# Fitting an antibody to a charged face of a DUF1876 protein

This site on a DUF1876 domain-containing protein posed a problem of mixed charge. Acidic and basic side chains crowded its strands and helical surface, with little nonpolar area between them. A binder had to cover this face while compensating charged groups for the water they lost.

Target sequence: MTTQHWNIDLSFEEDGTRTACKASLTGPNAPGVEGKGIARRNPGDTPDAKIGEELAAARACSELAHELVGRAAADVESHTHRPADIGM

Starting antibody Fv: VH: EVQLVQSGAEVKKPGSSVKVSCKASGYVKTLNFIHWVRQAPGQSLEWIGYIDRSYGEADYNQKFKNRATLTVDNPTNTAYMELSSLRSEDTAFYYCVNFKIYISYWGQGTLVTVSS VL: DIQLTQSPSTLSASVGDRVTITCRASESLDKYGFSYLTWFQQKPGKAPKLLMYAADKLASGVPSRFSGSGSGTEFTLTISSLQPDDFATYYCQQSDAFGVSFGQGTKVEVK

In silico complex, binder last:
Amino acid sequence: MTTQHWNIDLSFEEDGTRTACKASLTGPNAPGVEGKGIARRNPGDTPDAKIGEELAAARACSELAHELVGRAAADVESHTHRPADIGM
Amino acid sequence: EVQLVQSGAEVKKPGSSVKVSCKASGYVKTLNFIHWVRQAPGQSLEWIGYIDRSYGEADYNQKFKNRATLTVDNPTNTAYMELSSLRSEDTAFYYCVNFKIYISYWGQGTLVTVSS
Amino acid sequence: DIQLTQSPSTLSASVGDRVTITCRASESLDKYGFSYLTWFQQKPGKAPKLLMYAADKLASGVPSRFSGSGSGTEFTLTISSLQPDDFATYYCQQSDAFGVSFGQGTKVEVK
Repeated sequence: MTTQHWNIDLSFEEDGTRTACKASLTGPNAPGVEGKGIARRNPGDTPDAKIGEELAAARACSELAHELVGRAAADVESHTHRPADIGM
Repeated sequence: EVQLVQSGAEVKKPGSSVKVSCKASGYVKTLNFIHWVRQAPGQSLEWIGYIDRSYGEADYNQKFKNRATLTVDNPTNTAYMELSSLRSEDTAFYYCVNFKIYISYWGQGTLVTVSS
Repeated sequence: DIQLTQSPSTLSASVGDRVTITCRASESLDKYGFSYLTWFQQKPGKAPKLLMYAADKLASGVPSRFSGSGSGTEFTLTISSLQPDDFATYYCQQSDAFGVSFGQGTKVEVK
């Protein structure tokens, strides 16, 4: 039995009206994918960096999940030489 | 396989608007950010902006912020770029692009010609 | 607003030559151990094709005669032995958290 560990690193950049998050996947045999999420504050909203960070992080992780599915589909296709349809 | 297919060439008069479409096919769930880039004939690439297809949110290069509008129609997997108040210097090939870290998917380009 | 400046603007070369193209950024492109600098190849009438990413990593299907190096504000694309298929225009590109910039391009043409 083999155990593997992957890590997701969330990093943030902010410019006062927008928060960007990058979700980077690392670890042994991890595919080279990442996800990006951006959250915008509506005009007139009270500034709250925590809300922007939470939304941007959620969006980055969602994109990373879809990237992993796309990578898995590509890996199945290269193994079987047939189109793959892997859902989430 | 992911493909981005754009609408056909357009000829426009100064002061009018143009709307270019970009239809995505294949595994479209990884195409969240659709960027728009233009290139005047014989010139450099110029970034216009992006739209996040999942949330309908867009950001723009400041140069285009007051004239460009990016939208999406998710049922048809189609993104749109509209440029208003056209001038002759807006004559260019317009591309939709999805940038990933290790690959990029480009539309075939749409020539927009602005002339009297 | 990050500006990218390429040199040279045009380069005449022969098949077999070693070709070097430089890209300079107005501020550092290094963040969290990565250099956010990408190279594209473009041939006339076609969309750009991704060539290198993260400064020094080859895109899938790109021949090993292409290599990239650099960090911070200065980056280099090298073709170790130019082939007929390599006559094209090359662009450096950066993506930061909120925007994208391109260099002005370097045209590699037949001597």

Structures and outcomes alike were computed, not measured, with each effect inferred by comparing predicted interfaces. Numbering is sequential along each chain, and residues without a heavy-chain or light-chain label belong to the target. Each step was applied to, and compared with, the current lead, initially the starting antibody.

## The CDR1 loops and their neighbors

Step 1 introduced heavy-chain Lys29→Leu and light-chain Gly33→Val, and predicted affinity improved greatly. The leucine rested on the target's His66, as the lysine had. Where glycine had made no steady contact, valine lay against Ser11 and Glu13, its backbone hydrogen-bonding to Glu13 and Lys22. Light-chain Phe34 also reached Glu13 and Ala20, although light-chain Lys31 lost its salt bridge to Glu13. A better-seated loop may explain the gain, but neither mutation was tested alone. This design became the current lead.

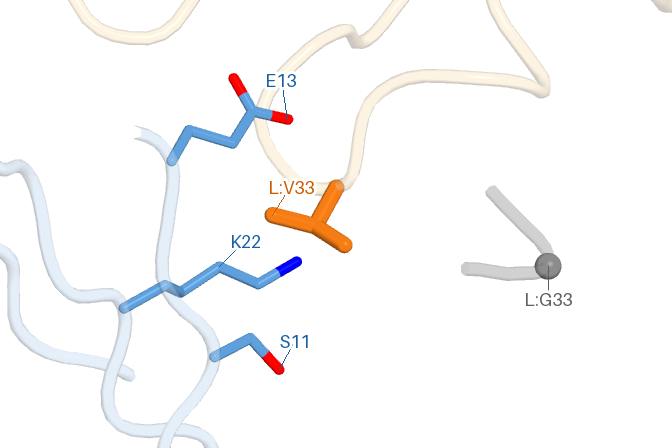
Light-chain Gly33→Val by the target's Ser11, Glu13 and Lys22, with the old binder overlaid on the new pose (old side chain gray, new orange, target residues blue). Only one of the repeated predictions is pictured each time, with dashes for its possible hydrogen bonds; the text follows the consensus of the predictions, so the two can differ.

In step 2, introducing heavy-chain Tyr102→Asn and light-chain Phe34→Thr decreased predicted affinity. The heavy-chain position only grazed the target either way. The phenylalanine, however, had spread across Glu13, Ala20, Cys21, Lys22 and Lys36, whereas threonine reached only Glu13. Its new hydrogen bond there probably could not replace the ring's broad coverage.

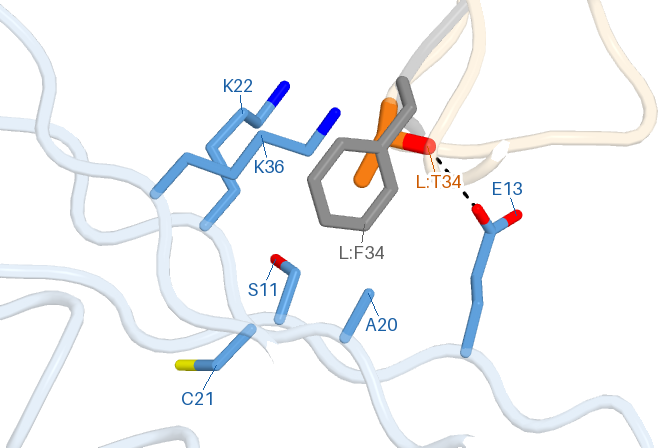
Light-chain Phe34→Thr near the target's Glu13, Ala20, Lys22 and Lys36.

With heavy-chain Asn32→His and Tyr50→Phe in step 3, binding was expected to stay about the same. Histidine extended the asparagine's contact with Glu63 to His66 and Glu67. Phenylalanine stayed against Ile38 but lacked the hydroxyl that had bonded to Arg40. Small gains and losses may have canceled, and the current lead stood.

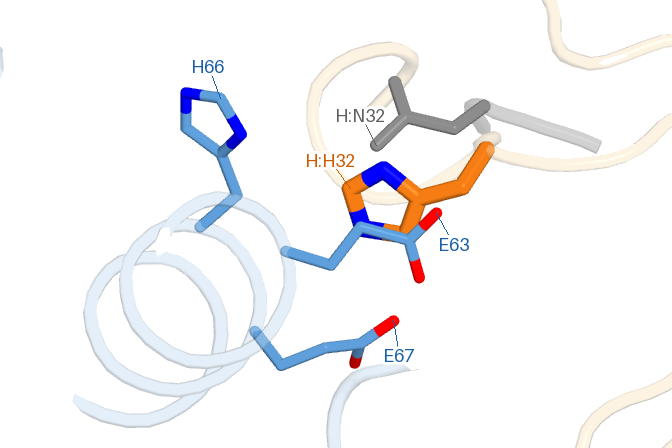
Heavy-chain Asn32→His beside the target's Glu63, His66 and Glu67.

For heavy-chain Leu29→Tyr and light-chain Tyr32→Lys, step 4, the computed outcome was a gain. The new tyrosine kept the contact with His66, plausibly offering its ring a flatter partner. The lysine only brushed Glu13, which its predecessor had leaned on, while neighboring light-chain Val33 gained contact with Lys22. The contacts did not single out a cause. Both mutations entered the current lead.

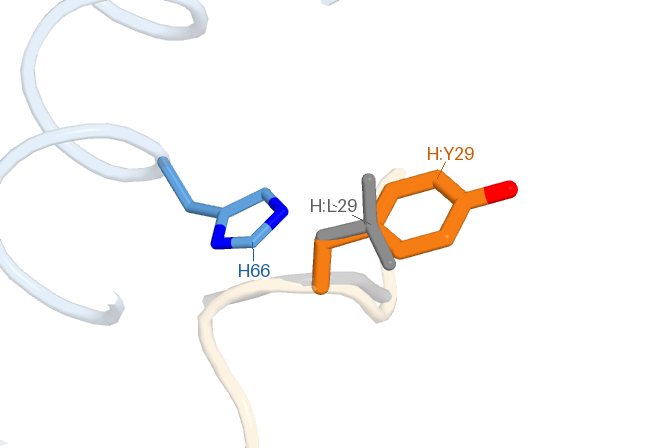
Heavy-chain Leu29→Tyr at the target's His66.

## Around Ile38 and the target's arginines

Given heavy-chain Phe33→Val and Tyr102→Ile in step 5, the model expected greatly diminished binding. The phenylalanine had covered Lys36 and Ile38, one of the site's few nonpolar side chains, and valine made no steady contact. Isoleucine could not keep the hydrogen bond that the tyrosine made to Glu67 in this lead. Both replacements were hydrophobic, but apparently lacked the necessary reach.

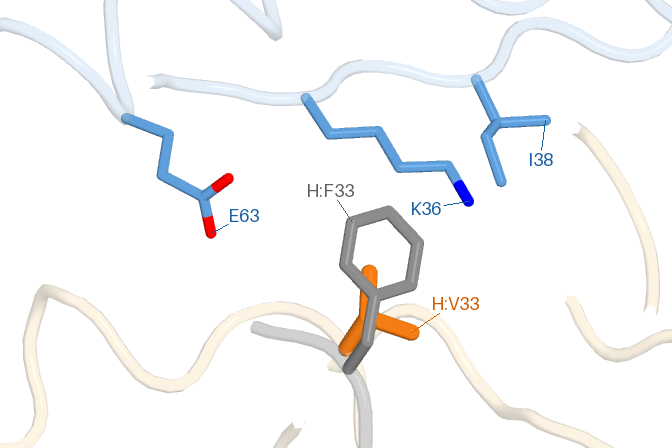
Heavy-chain Phe33→Val near the target's Lys36, Ile38 and Glu63.

Step 6 applied heavy-chain Asp59→Glu and light-chain Asp96→Arg, which strongly disfavored predicted binding. Glutamate preserved the salt bridges to Arg18 and Arg40, and the arginine's backbone bonded to Lys22. Yet the pose shifted, and heavy-chain Tyr27 and Thr30 lost their hold on His66. Either the longer acid or a positive charge near the target's lysines could have displaced the antibody.

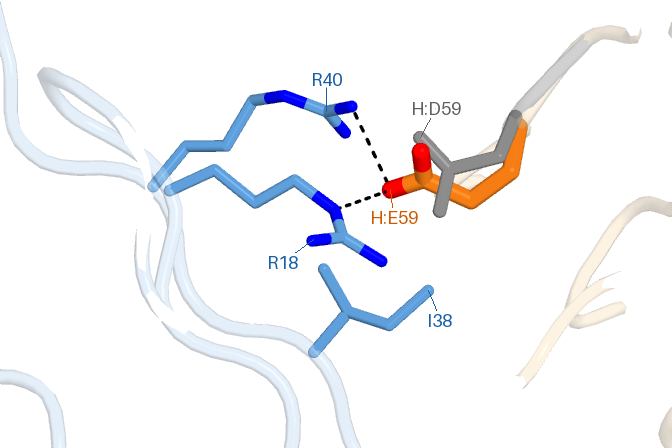
Heavy-chain Asp59→Glu with the target's Arg18, Ile38 and Arg40, the old binder overlaid on the new pose.

After heavy-chain Glu57→Gln and Ile101→Pro in step 7, predicted affinity was roughly retained. Glutamine gave up salt bridges to Arg40 and Arg59, while proline took over the isoleucine's contact with Glu34. Those bridges seemed dispensable, perhaps because exposed ion pairs compete with water. The current lead was kept.

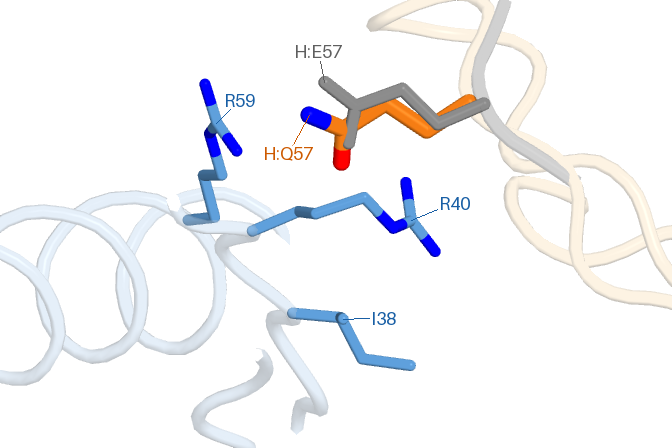
Heavy-chain Glu57→Gln near the target's Ile38, Arg40 and Arg59.

In step 8, introducing heavy-chain Tyr27→Phe and Asp59→Gln with light-chain Phe34→Asn sharply decreased predicted affinity. The model could not place the antibody reliably, so no new contacts could be read. The mutations removed a hydroxyl bonded to the His66 backbone, a charge paired with Arg18 and Arg40, and the ring lying over Ala20 and its neighbors. Their separate costs remained unknown.

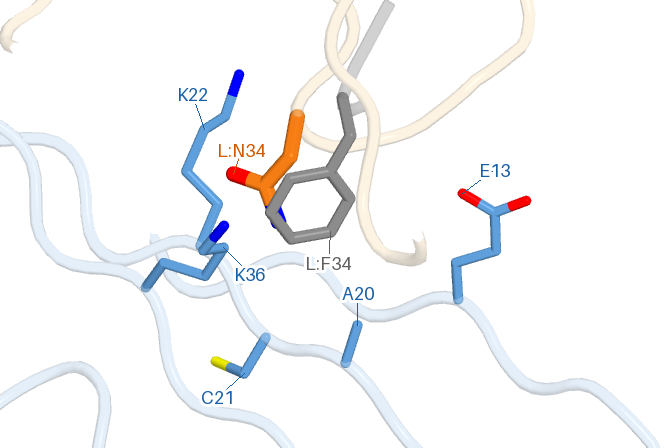
Light-chain Phe34→Asn with the target's Glu13, Ala20, Lys22 and Lys36.

With heavy-chain Tyr55→Arg and light-chain Val33→Lys in step 9, binding was expected to weaken greatly. Arginine put a positive charge beside Arg59, where the tyrosine had rested. Lysine kept the backbone bond to Lys22 but lost the valine's contacts with Ser11 and Glu13, and the pose moved. Repulsion and poorer fit were both plausible causes.

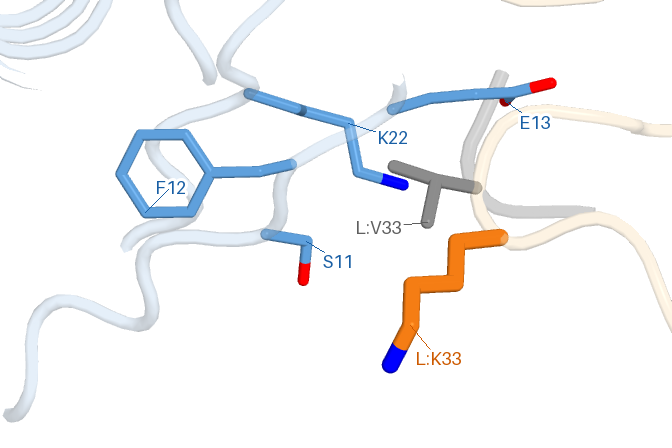
Light-chain Val33→Lys near the target's Ser11, Glu13 and Lys22, the old binder overlaid on the new pose.

## The strands beneath the light chain

For step 10, heavy-chain Tyr55→Glu with light-chain Tyr36→Lys and Phe98→Trp, the computed outcome was a wash. Glutamate formed salt bridges to Arg40 and Arg59, but heavy-chain Glu57 lost its own to Arg59. Lysine traded hydrogen bonds with Lys22 and Glu34 for a like charge near Lys22. Tryptophan covered the phenylalanine's patch of Asp15, Arg18, Thr19, Ala20 and Ile38, adding Glu14. The effects may have offset one another, and none of the mutations was kept.

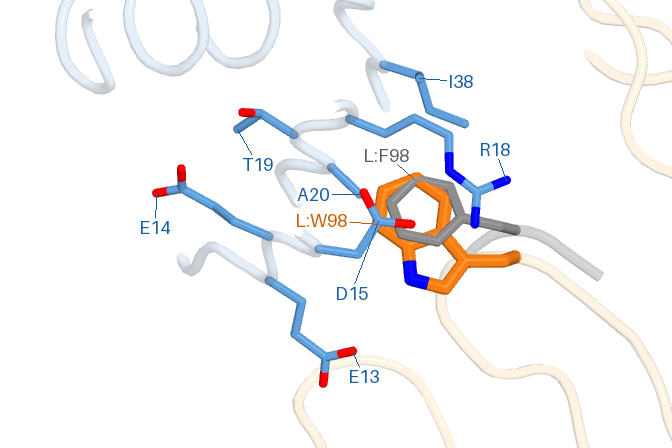
Light-chain Phe98→Trp over the target's Asp15, Arg18, Thr19, Ala20 and Ile38.

Given heavy-chain Lys100→Thr and light-chain Phe98→Trp in step 11, the model expected diminished binding. Threonine lost the lysine's salt bridge to Glu67, and heavy-chain Tyr27 slipped off His66 and Gly70. Tryptophan again covered the strands, though it now missed Ile38. Its tolerance in step 10 cast suspicion on the lost lysine, without proving the case.

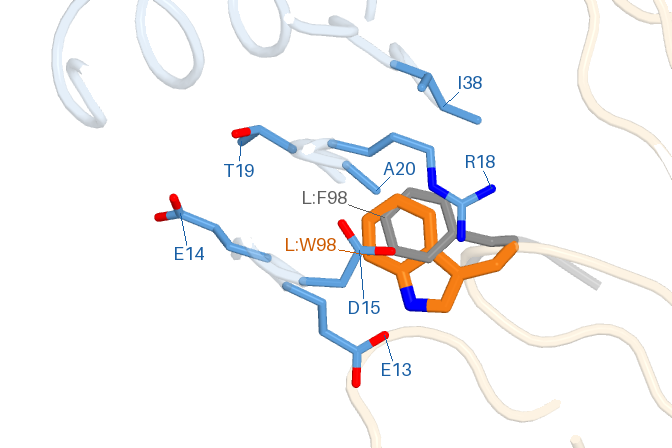
Light-chain Phe98→Trp with the target's Glu13, Arg18, Ala20 and Ile38.

Step 12 applied heavy-chain Tyr55→Asn and light-chain Tyr36→Met, a pair that was about neutral for predicted binding. Asparagine hardly reached Arg59, and methionine lost the hydrogen bonds to Lys22 and Glu34. As in step 10, neither tyrosine appeared essential. The current lead stood.

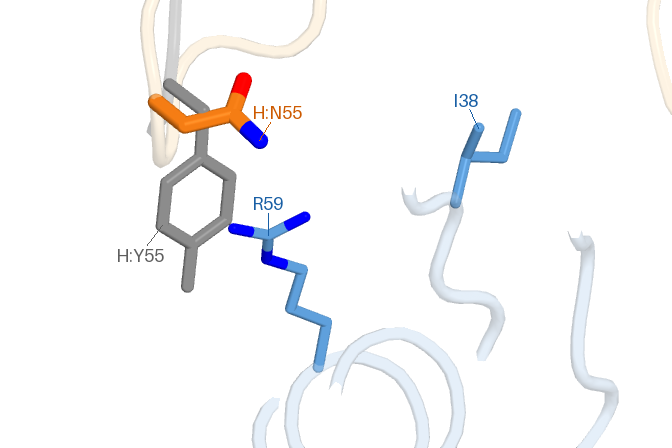
Heavy-chain Tyr55→Asn near the target's Ile38 and Arg59.

After heavy-chain Ile101→Val and light-chain Ala97→Arg in step 13, predicted affinity diminished. Valine drew back from Glu34, while arginine kept the alanine's backbone bond to Lys36 and added a salt bridge to Glu13. The contacts did not readily explain the loss, though fitting and dehydrating a large charged side chain can cost more than its ion pair returns.

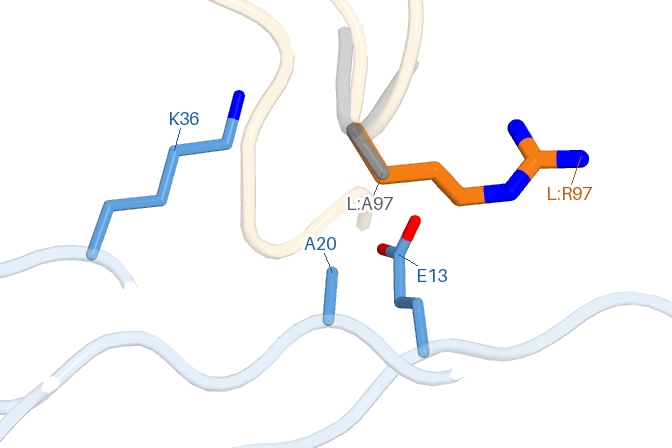
Light-chain Ala97→Arg among the target's Glu13, Ala20 and Lys36.

## The helical surface and the adjoining strands

In step 14, introducing heavy-chain Thr30→His and Ile101→Lys with light-chain Asp96→Glu increased predicted affinity. Histidine replaced the threonine's nonpolar contacts at His66 and Glu67 with a hydrogen bond to Glu67. The lysine only skimmed Glu34, and the glutamate, like the aspartate, scarcely met Lys36, though both faced opposite charges. The gain came despite heavy-chain Glu1 approaching the like-charged Glu77, and could not be assigned to one mutation. All three joined the current lead.

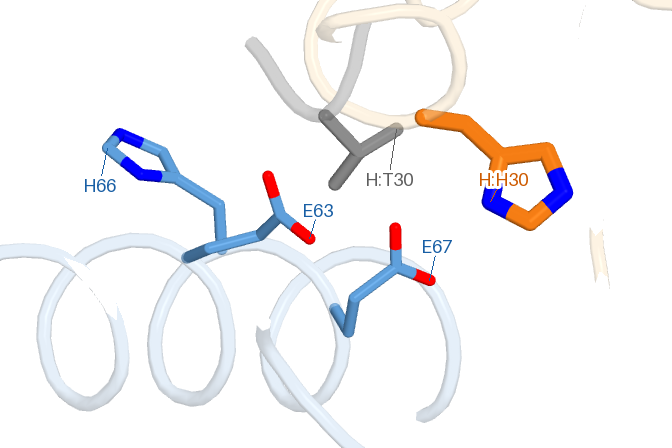
Heavy-chain Thr30→His by the target's Glu63, His66 and Glu67.

With heavy-chain Asn32→Ala and Phe33→Ser plus light-chain Phe98→Leu in step 15, binding was expected to weaken greatly. Alanine lost the asparagine's hydrogen bond to Glu63, serine abandoned Lys36 and Ile38, and leucine retained only Asp15 and Arg18. Removing both rings from Ile38 probably stripped much of the interface's nonpolar center.

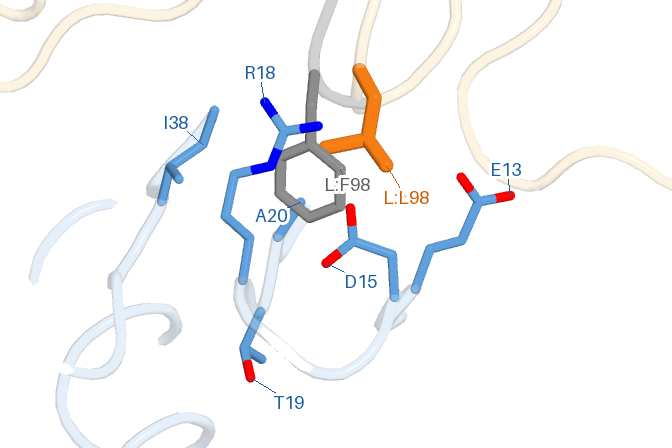
Light-chain Phe98→Leu near the target's Asp15, Arg18, Ala20 and Ile38.

For heavy-chain Asp59→Ser and light-chain Phe98→Leu, step 16, the computed outcome was a large loss. Serine offered a hydrogen bond to Arg18 in place of salt bridges to Arg18 and Arg40. Leucine reached Ile38 this time but still missed Thr19 and Ala20. Charge pairing and surface coverage likely suffered together.

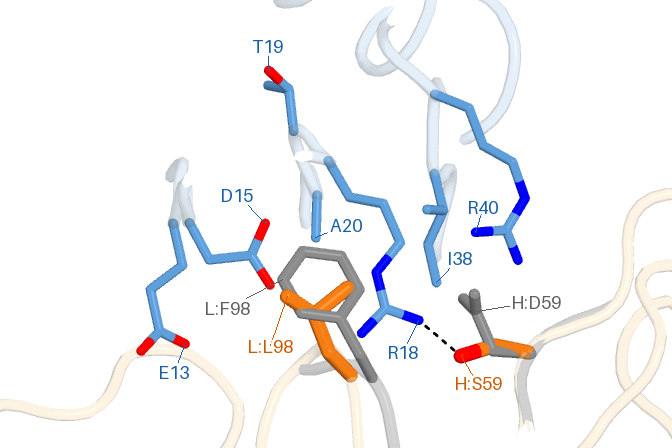
Light-chain Phe98→Leu and heavy-chain Asp59→Ser around the target's Arg18, Ala20, Ile38 and Arg40.

Given heavy-chain Tyr27→Phe and Lys100→Gln in step 17, the model expected greatly diminished binding. Without the hydroxyl that bonded to the His66 backbone, the ring made no steady contact, suggesting that the bond had helped position it. Neutral glutamine could not sustain the salt bridge to Glu67.

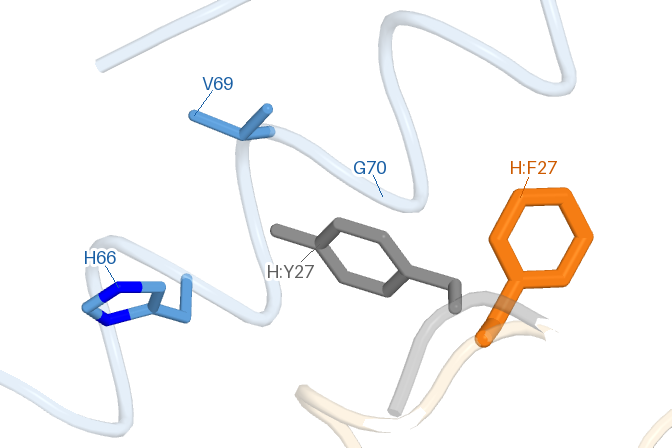
Heavy-chain Tyr27→Phe near the target's His66, Val69 and Gly70.

Step 18 applied heavy-chain His30→Phe and Tyr55→Ile, which disfavored predicted binding. Phenylalanine lay against His66 and Glu67 but could not donate the histidine's hydrogen bond. Isoleucine stayed on Arg59, while heavy-chain Glu57 lost its bridge there, as it had in the neutral steps 10 and 12. Nonpolar groups may simply have suited these charged surroundings poorly.

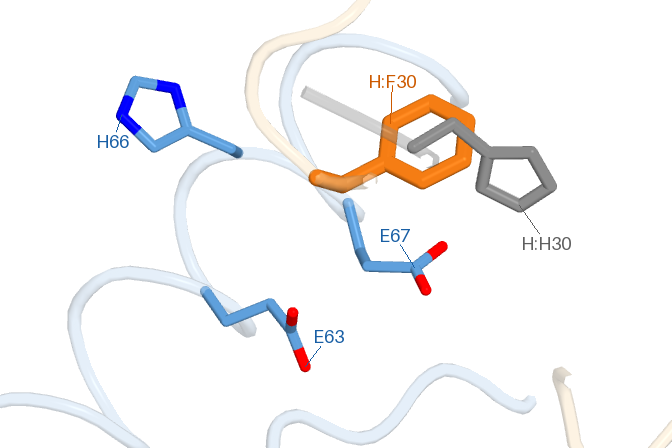
Heavy-chain His30→Phe beside the target's Glu63, His66 and Glu67.

## The whole interface

The best design came from step 14, with a confidently modelled interface and predicted binding far better than the start's. It carried heavy-chain Lys29→Tyr, Thr30→His and Ile101→Lys, and light-chain Tyr32→Lys, Gly33→Val and Asp96→Glu.

Final antibody Fv: VH: EVQLVQSGAEVKKPGSSVKVSCKASGYVYHLNFIHWVRQAPGQSLEWIGYIDRSYGEADYNQKFKNRATLTVDNPTNTAYMELSSLRSEDTAFYYCVNFKKYISYWGQGTLVTVSS VL: DIQLTQSPSTLSASVGDRVTITCRASESLDKKVFSYLTWFQQKPGKAPKLLMYAADKLASGVPSRFSGSGSGTEFTLTISSLQPDDFATYYCQQSEAFGVSFGQGTKVEVK

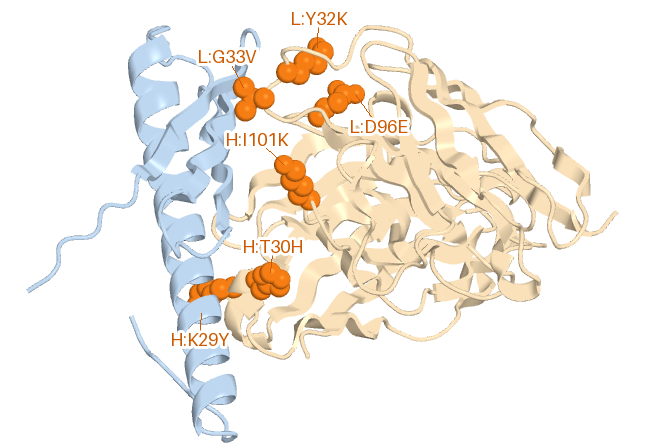
The final complex, with the target pale blue, the binder pale orange and side chains that differ from the start as orange spheres.

Because mutations always came in groups, each positional preference remained an inference. On the strands, the predictions favored aromatic rings at heavy-chain 33 and light-chain 34 and 98, covering Ile38, Ala20 and the stems of nearby charged residues. They also favored a compact valine at light-chain 33 and an aspartate at heavy-chain 59, between Arg18 and Arg40.

On the helical surface, they favored heavy-chain Tyr27 bonded to the His66 backbone, heavy-chain Tyr29 against His66, and heavy-chain His30 and Lys100 engaging Glu67. Heavy-chain 55, 57 and 101 and light-chain 36 accepted some substitutions.

The predictions argued against shrinking the three central rings, removing the hydroxyl of heavy-chain Tyr27, altering heavy-chain Asp59 or neutralizing heavy-chain Lys100. They also discouraged arginine at heavy-chain 55 or light-chain 96 and 97, close to the target's own positive charges.